The target is a bacterial GST N-terminal domain-containing protein: MECLGPAEEPAKDHLALYYFDGCPFCVRVMRAIDTLRLNVELRNIYENREYLNELREVRGRTTVPVLRITSADGEDRWMPESADIVRYLQATYGQAAA

We start from this antibody Fv, with its heavy chain (HC) and light chain (LC) each numbered sequentially: VH: QVQLQESGPGLVKPSETLSLTCTVSGFSRSRPVDHWVRQAPGKGLEWLGVIDSDGFTIYNTPFTSRLTISVDTSKNQFSLKLSSVTAADTAVYYCARMDGDAIAHWGQGTLVTVSS VL: EIVLTQSPDFQSVTPKEKVTITCRASQSVSISLHWYQQKPDQSPKLLIKHVSESVSGIPSRFSGSGSGTDFTLTINSLEAEDAATYYCQQSKGGISTFGQGTKLEIK

Every structure and every effect on binding here is computed, not measured.

## Variant 1: HC D54W

We begin in CDR-H2 with HC D54W, and predicted affinity decreases sharply. The aspartate forms a salt bridge with R28 on a target helix. The tryptophan variant cannot be placed reliably, so we can only infer that losing the charge, adding bulk, or both are responsible. The starting design remains our baseline.

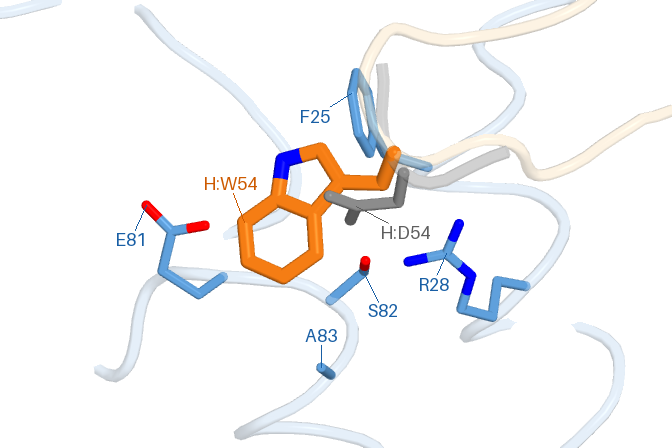
HC D54W near target F25, R28 and E81, with the old side chain gray, the new one orange and target residues blue. Dashes in these pictures mark polar contacts in a single prediction; only those that persist from model to model count as bonds in the text.

## Variant 2: HC F56Q

Two residues along, HC F56Q is expected to be a weaker binder. The phenylalanine lies against target P24, V27, R28 and R31. The model offers no dependable structure with glutamine, but a flexible amide is probably a poor substitute for that broad, nonpolar ring. We keep the phenylalanine.

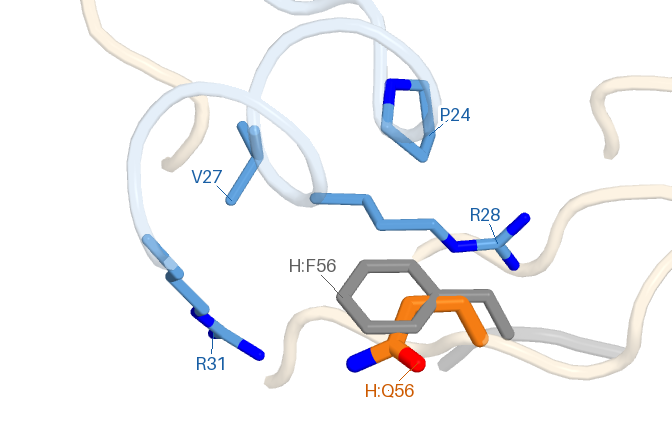
HC F56Q with target P24, V27, R28 and R31.

## Variant 3: HC D101L and LC S30H/S91H

Now we combine HC D101L with LC S30H/S91H, and predicted affinity stays about the same. In CDR-H3, the leucine keeps target F20 but loses Y46. LC H30 meets that tyrosine, giving up the serine's hydrogen bond to target E47, while LC H91 still bonds to the backbone of target G22.

The antibody also shifts: HC D52 gains a salt bridge to target R28, and HC R31 loses its bridge to target E81. Gains and losses may cancel, and the baseline stands.

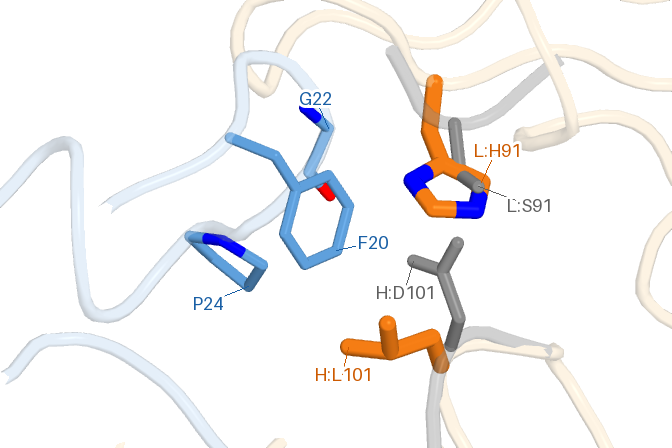
HC D101L and LC S91H near target F20, G22 and P24, with the old binder overlaid on the new pose.

## Variant 4: HC F56W

What about a larger aromatic ring? With HC F56W, the antibody is less likely to bind, by the model. Tryptophan retains target P24 and R28 but misses V27 and R31, and HC D52 comes away from target P24. Shape seems to matter here beyond aromaticity, so we leave this mutation behind.

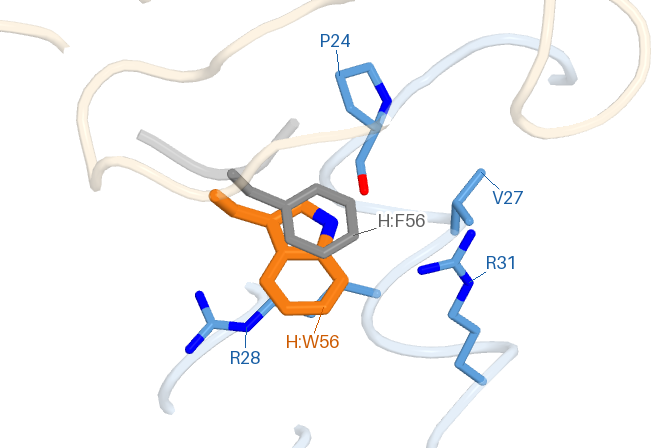
HC F56W beside target P24, V27, R28 and R31.

## Variant 5: HC G100V

In CDR-H3 we try HC G100V, and predicted affinity increases. Like the glycine, the valine only grazes target F20 and Y46. Its neighbor HC D101, however, gains a hydrogen bond to target Y46, while CDR-L3 loses some contact with target D21 and G22. Valine restricts the backbone more than glycine does, so it may steady the loop. This becomes our baseline.

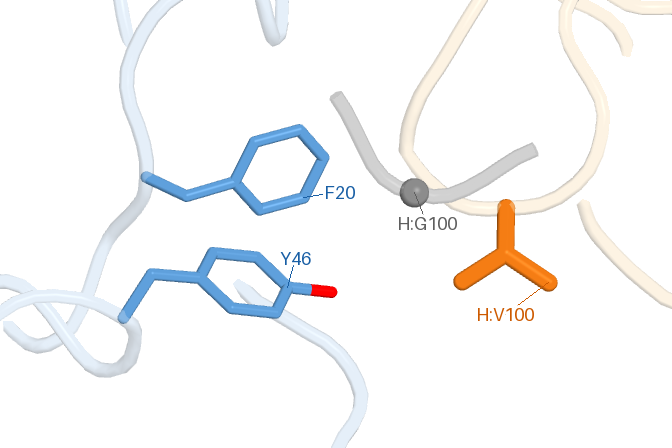
HC G100V with target F20 and Y46.

## Variant 6: HC D52A

Back in CDR-H2, HC D52A is expected to be a stronger binder. Both residues rest against target P24 and F25, so the contacts alone don't explain it. But think about the chemistry: a carboxylate next to proline and phenylalanine sheds water with little in return, and alanine plausibly avoids that cost. We carry it forward with HC G100V.

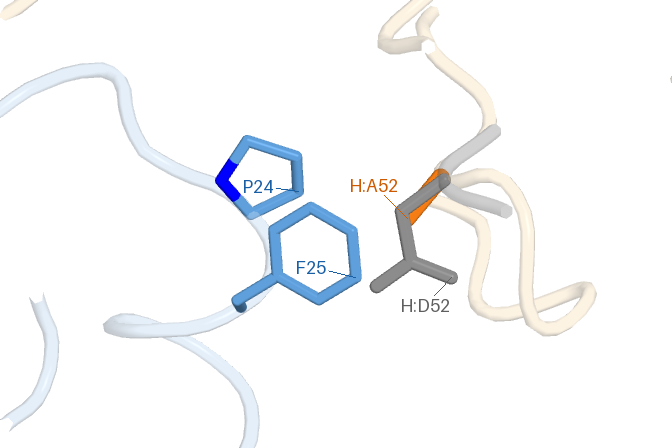
HC D52A beside target P24 and F25.

## Variant 7: HC R31V/S53Y and LC S30H

Together, HC R31V/S53Y and LC S30H bring a large decrease in predicted affinity. In CDR-H1, valine still touches target F25 but cannot replace the arginine's salt bridge to target E81. LC K92 also loses its bridge to target D21. HC Y53 adds contact with target F25, and LC H30 keeps the hydrogen bond to target E47. The lost charge pairs are plausible causes, though we cannot single out one mutation. We keep none.

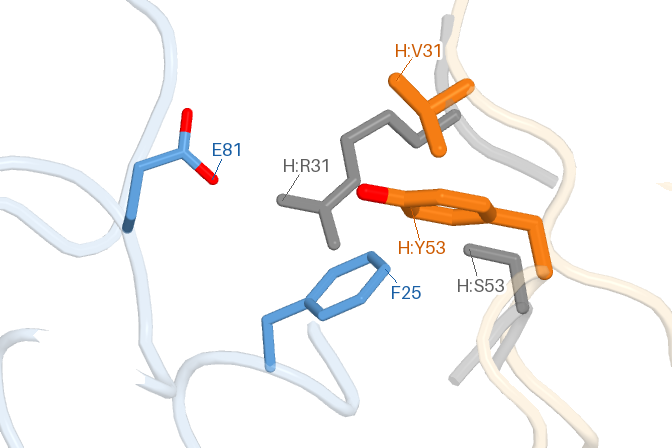
HC R31V/S53Y with target F25 and E81.

## Variant 8: LC H50M

Turning to CDR-L2, LC H50M makes binding less likely, by the model. Methionine meets target Y46 just as histidine does, yet LC I31 loses its packing against target E47, and LC S32 against target D21. Perhaps the flat histidine ring helps seat the adjacent loop. The baseline is unchanged.

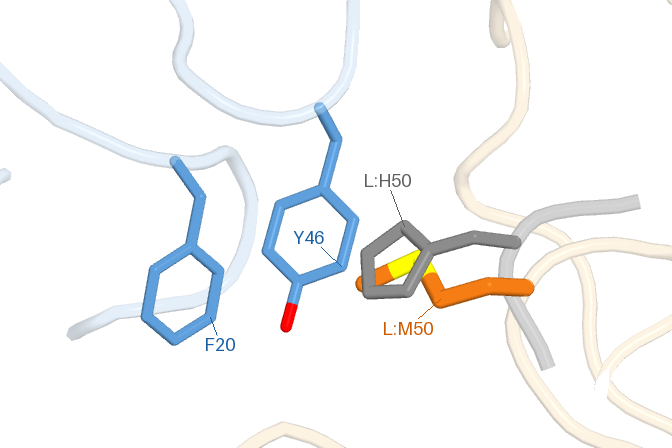
LC H50M near target F20 and Y46.

## Variant 9: HC I58V and LC I31L/K92H

For HC I58V with LC I31L/K92H, predicted affinity decreases. The shorter valine gives up the isoleucine's close fit to target P24 and V27, and LC L31 only brushes target Y46 and E47. LC H92 trades a salt bridge with target D21 for a hydrogen bond and packing. Any of these could contribute, and all three are dropped.

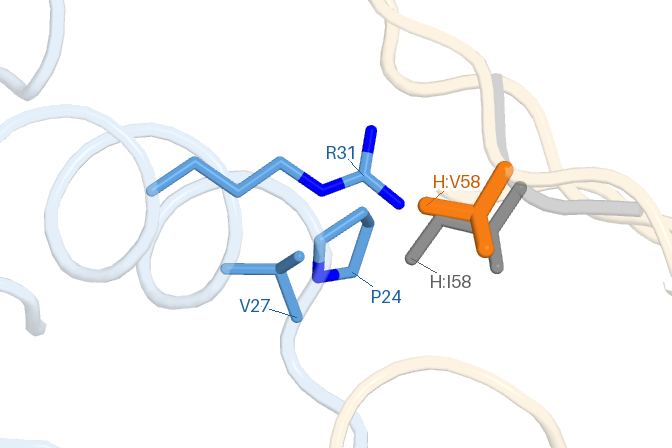
HC I58V with target P24, V27 and R31.

## Variant 10: HC P32Y/S53Y and LC K92Y

Next come three tyrosines, HC P32Y/S53Y and LC K92Y, and we expect a weaker binder. HC Y53 reaches target F25, while HC Y32, like the proline, hardly does. LC Y92 lies against target D21 without the lysine's salt bridge. CDR-H3 gains contacts, but HC R31, A52 and F56 each lose some. The added bulk may simply redistribute packing while costing a charge pair, and we stay with the baseline.

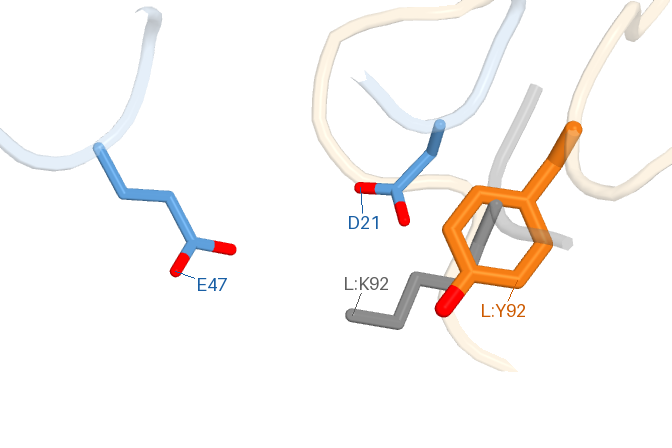
LC K92Y near target D21 and E47.

## Variant 11: LC I31V/G93N/I95R

With LC I31V/G93N/I95R, the antibody is more likely to bind, by the model. The valine preserves packing against target Y46 and E47. In CDR-L3, the asparagine stays as peripheral as the glycine, while LC G94 gains a backbone-to-backbone hydrogen bond with target D21.

LC R95 replaces a residue with no consistent contact and sits near target R31, a like charge that should be unfavorable. The new backbone bond may outweigh that, but no single mutation can take the credit. All three enter the baseline.

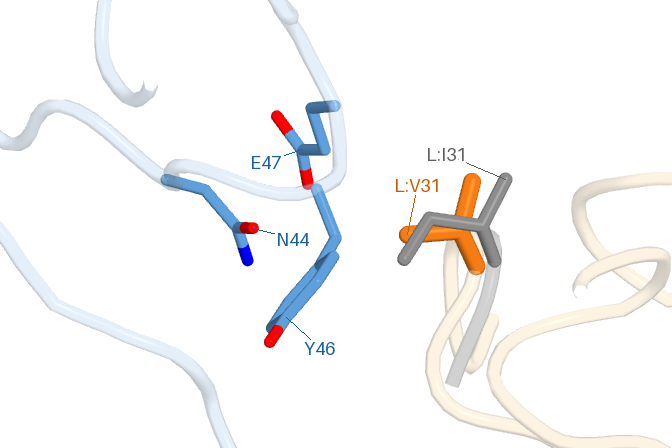
LC I31V with target N44, Y46 and E47.

## Variant 12: HC S53M/F56E and LC H50D

We then make HC S53M/F56E with LC H50D, and predicted affinity decreases steeply. HC E56 forms a salt bridge with target R31 but abandons the ring's contacts with target P24 and V27. HC M53 picks up target F25. LC D50 still touches target Y46, but that tyrosine loses its hydrogen bond to HC D101 and its contact with LC E53. The new interactions apparently cannot cover these losses, so the baseline holds.

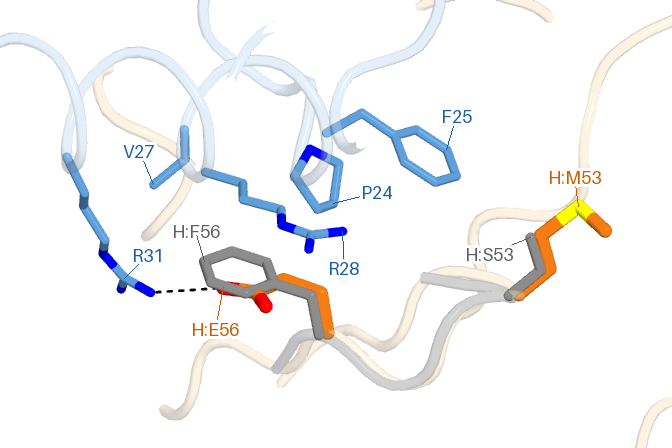
HC S53M/F56E beside target P24, F25, V27, R28 and R31.

## Variant 13: HC D101L

Here HC D101L returns on its own, and the result is expected to be a much weaker binder. Leucine fits against target F20 and Y46 but cannot make the hydrogen bond to Y46. Light chain contacts go too, including the LC G94 backbone bond, although LC K92 gains a salt bridge to target E47.

Why is this mutation tolerated in variant 3? There it has two companions and a shifted pose, and the aspartate's hydrogen bond, which appears with HC G100V, is not yet there to lose. Its cost probably depends on context. We keep the aspartate.

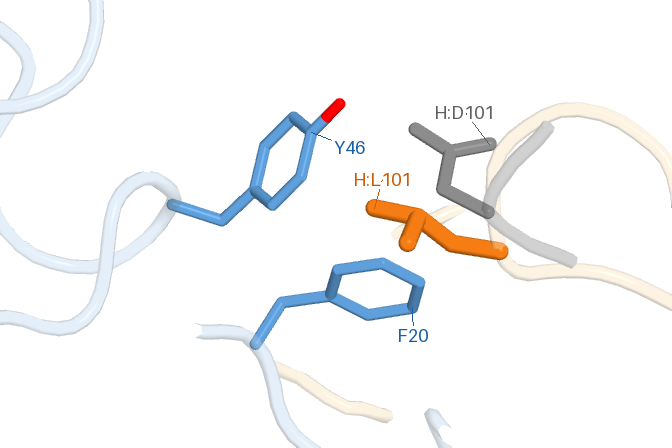
HC D101L with target F20 and Y46.

## Variant 14: HC M98E and LC S91D/N93D

Three acidic mutations, HC M98E and LC S91D/N93D, make binding far less likely, by the model. The original residues only skim the region around target D21 and G22. LC D91 now presses on target G22, but LC V31, S32 and E53 each lose packing. Repulsion from target D21, or partial burial of the new charges, could explain this. None is retained.

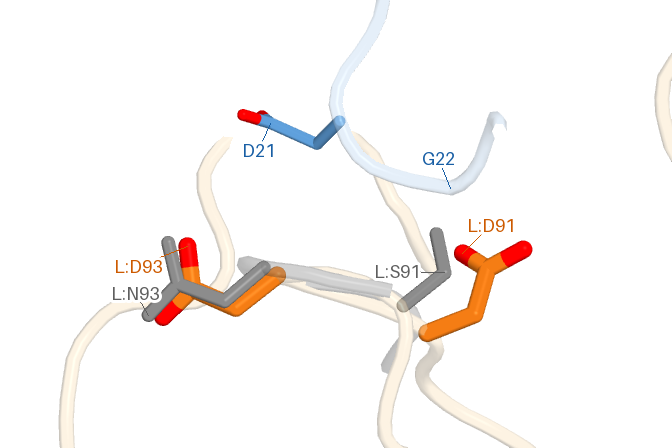
LC S91D/N93D near target D21 and G22.

## Variant 15: LC G94W

In CDR-L3, LC G94W greatly decreases predicted affinity. Tryptophan reaches target V27, but the backbone hydrogen bond to target D21 disappears. Glycine can adopt backbone angles that other residues resist, and that bond may depend on them. The glycine stays.

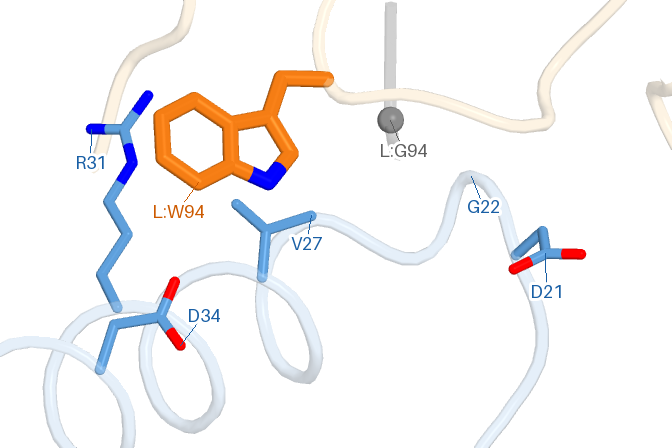
LC G94W with target D21, G22, V27, R31 and D34.

## What this target wants from a binder

Our best design is variant 11, carrying HC D52A/G100V and LC I31V/G93N/I95R. Its interface is modelled with confidence, and it is expected to be a much stronger binder than the start.

Here is its sequence: VH: QVQLQESGPGLVKPSETLSLTCTVSGFSRSRPVDHWVRQAPGKGLEWLGVIASDGFTIYNTPFTSRLTISVDTSKNQFSLKLSSVTAADTAVYYCARMDVDAIAHWGQGTLVTVSS VL: EIVLTQSPDFQSVTPKEKVTITCRASQSVSVSLHWYQQKPDQSPKLLIKHVSESVSGIPSRFSGSGSGTDFTLTINSLEAEDAATYYCQQSKNGRSTFGQGTKLEIK

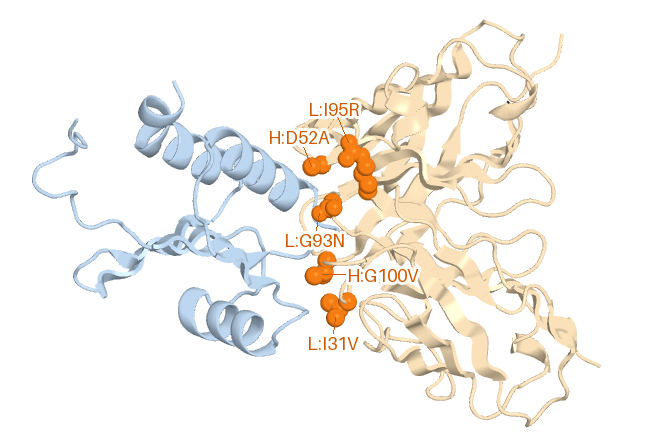
The final complex, with the target pale blue, the binder pale orange and the side chains that differ from the start as orange spheres.

So what do the predictions favor? Over the helical patch at target P24, F25 and V27, they favor well-fitted nonpolar side chains: HC V33, A52, F56 and I58. Around that patch they favor complementary charges, pairing HC D54 with target R28, HC R31 with target E81, and LC K92 with target D21. The last two pairs are mutated only in combinations, so that evidence is less direct.

On the target's loops, the predictions favor hydrogen bonds alongside packing. Target Y46 is best served by HC D101, with HC V100 next door, and by LC H50, while LC V31 spans target Y46 and E47. LC S30 bonds to target E47, and both LC S32 and the backbone of LC G94 bond to target D21.

The same predictions argue against replacing HC F56, putting tryptophan at HC 54 or LC 94, and crowding acids near target D21. Across these variants, extra bulk repeatedly finds new contacts without raising predicted affinity, especially when a salt bridge or hydrogen bond is lost along the way.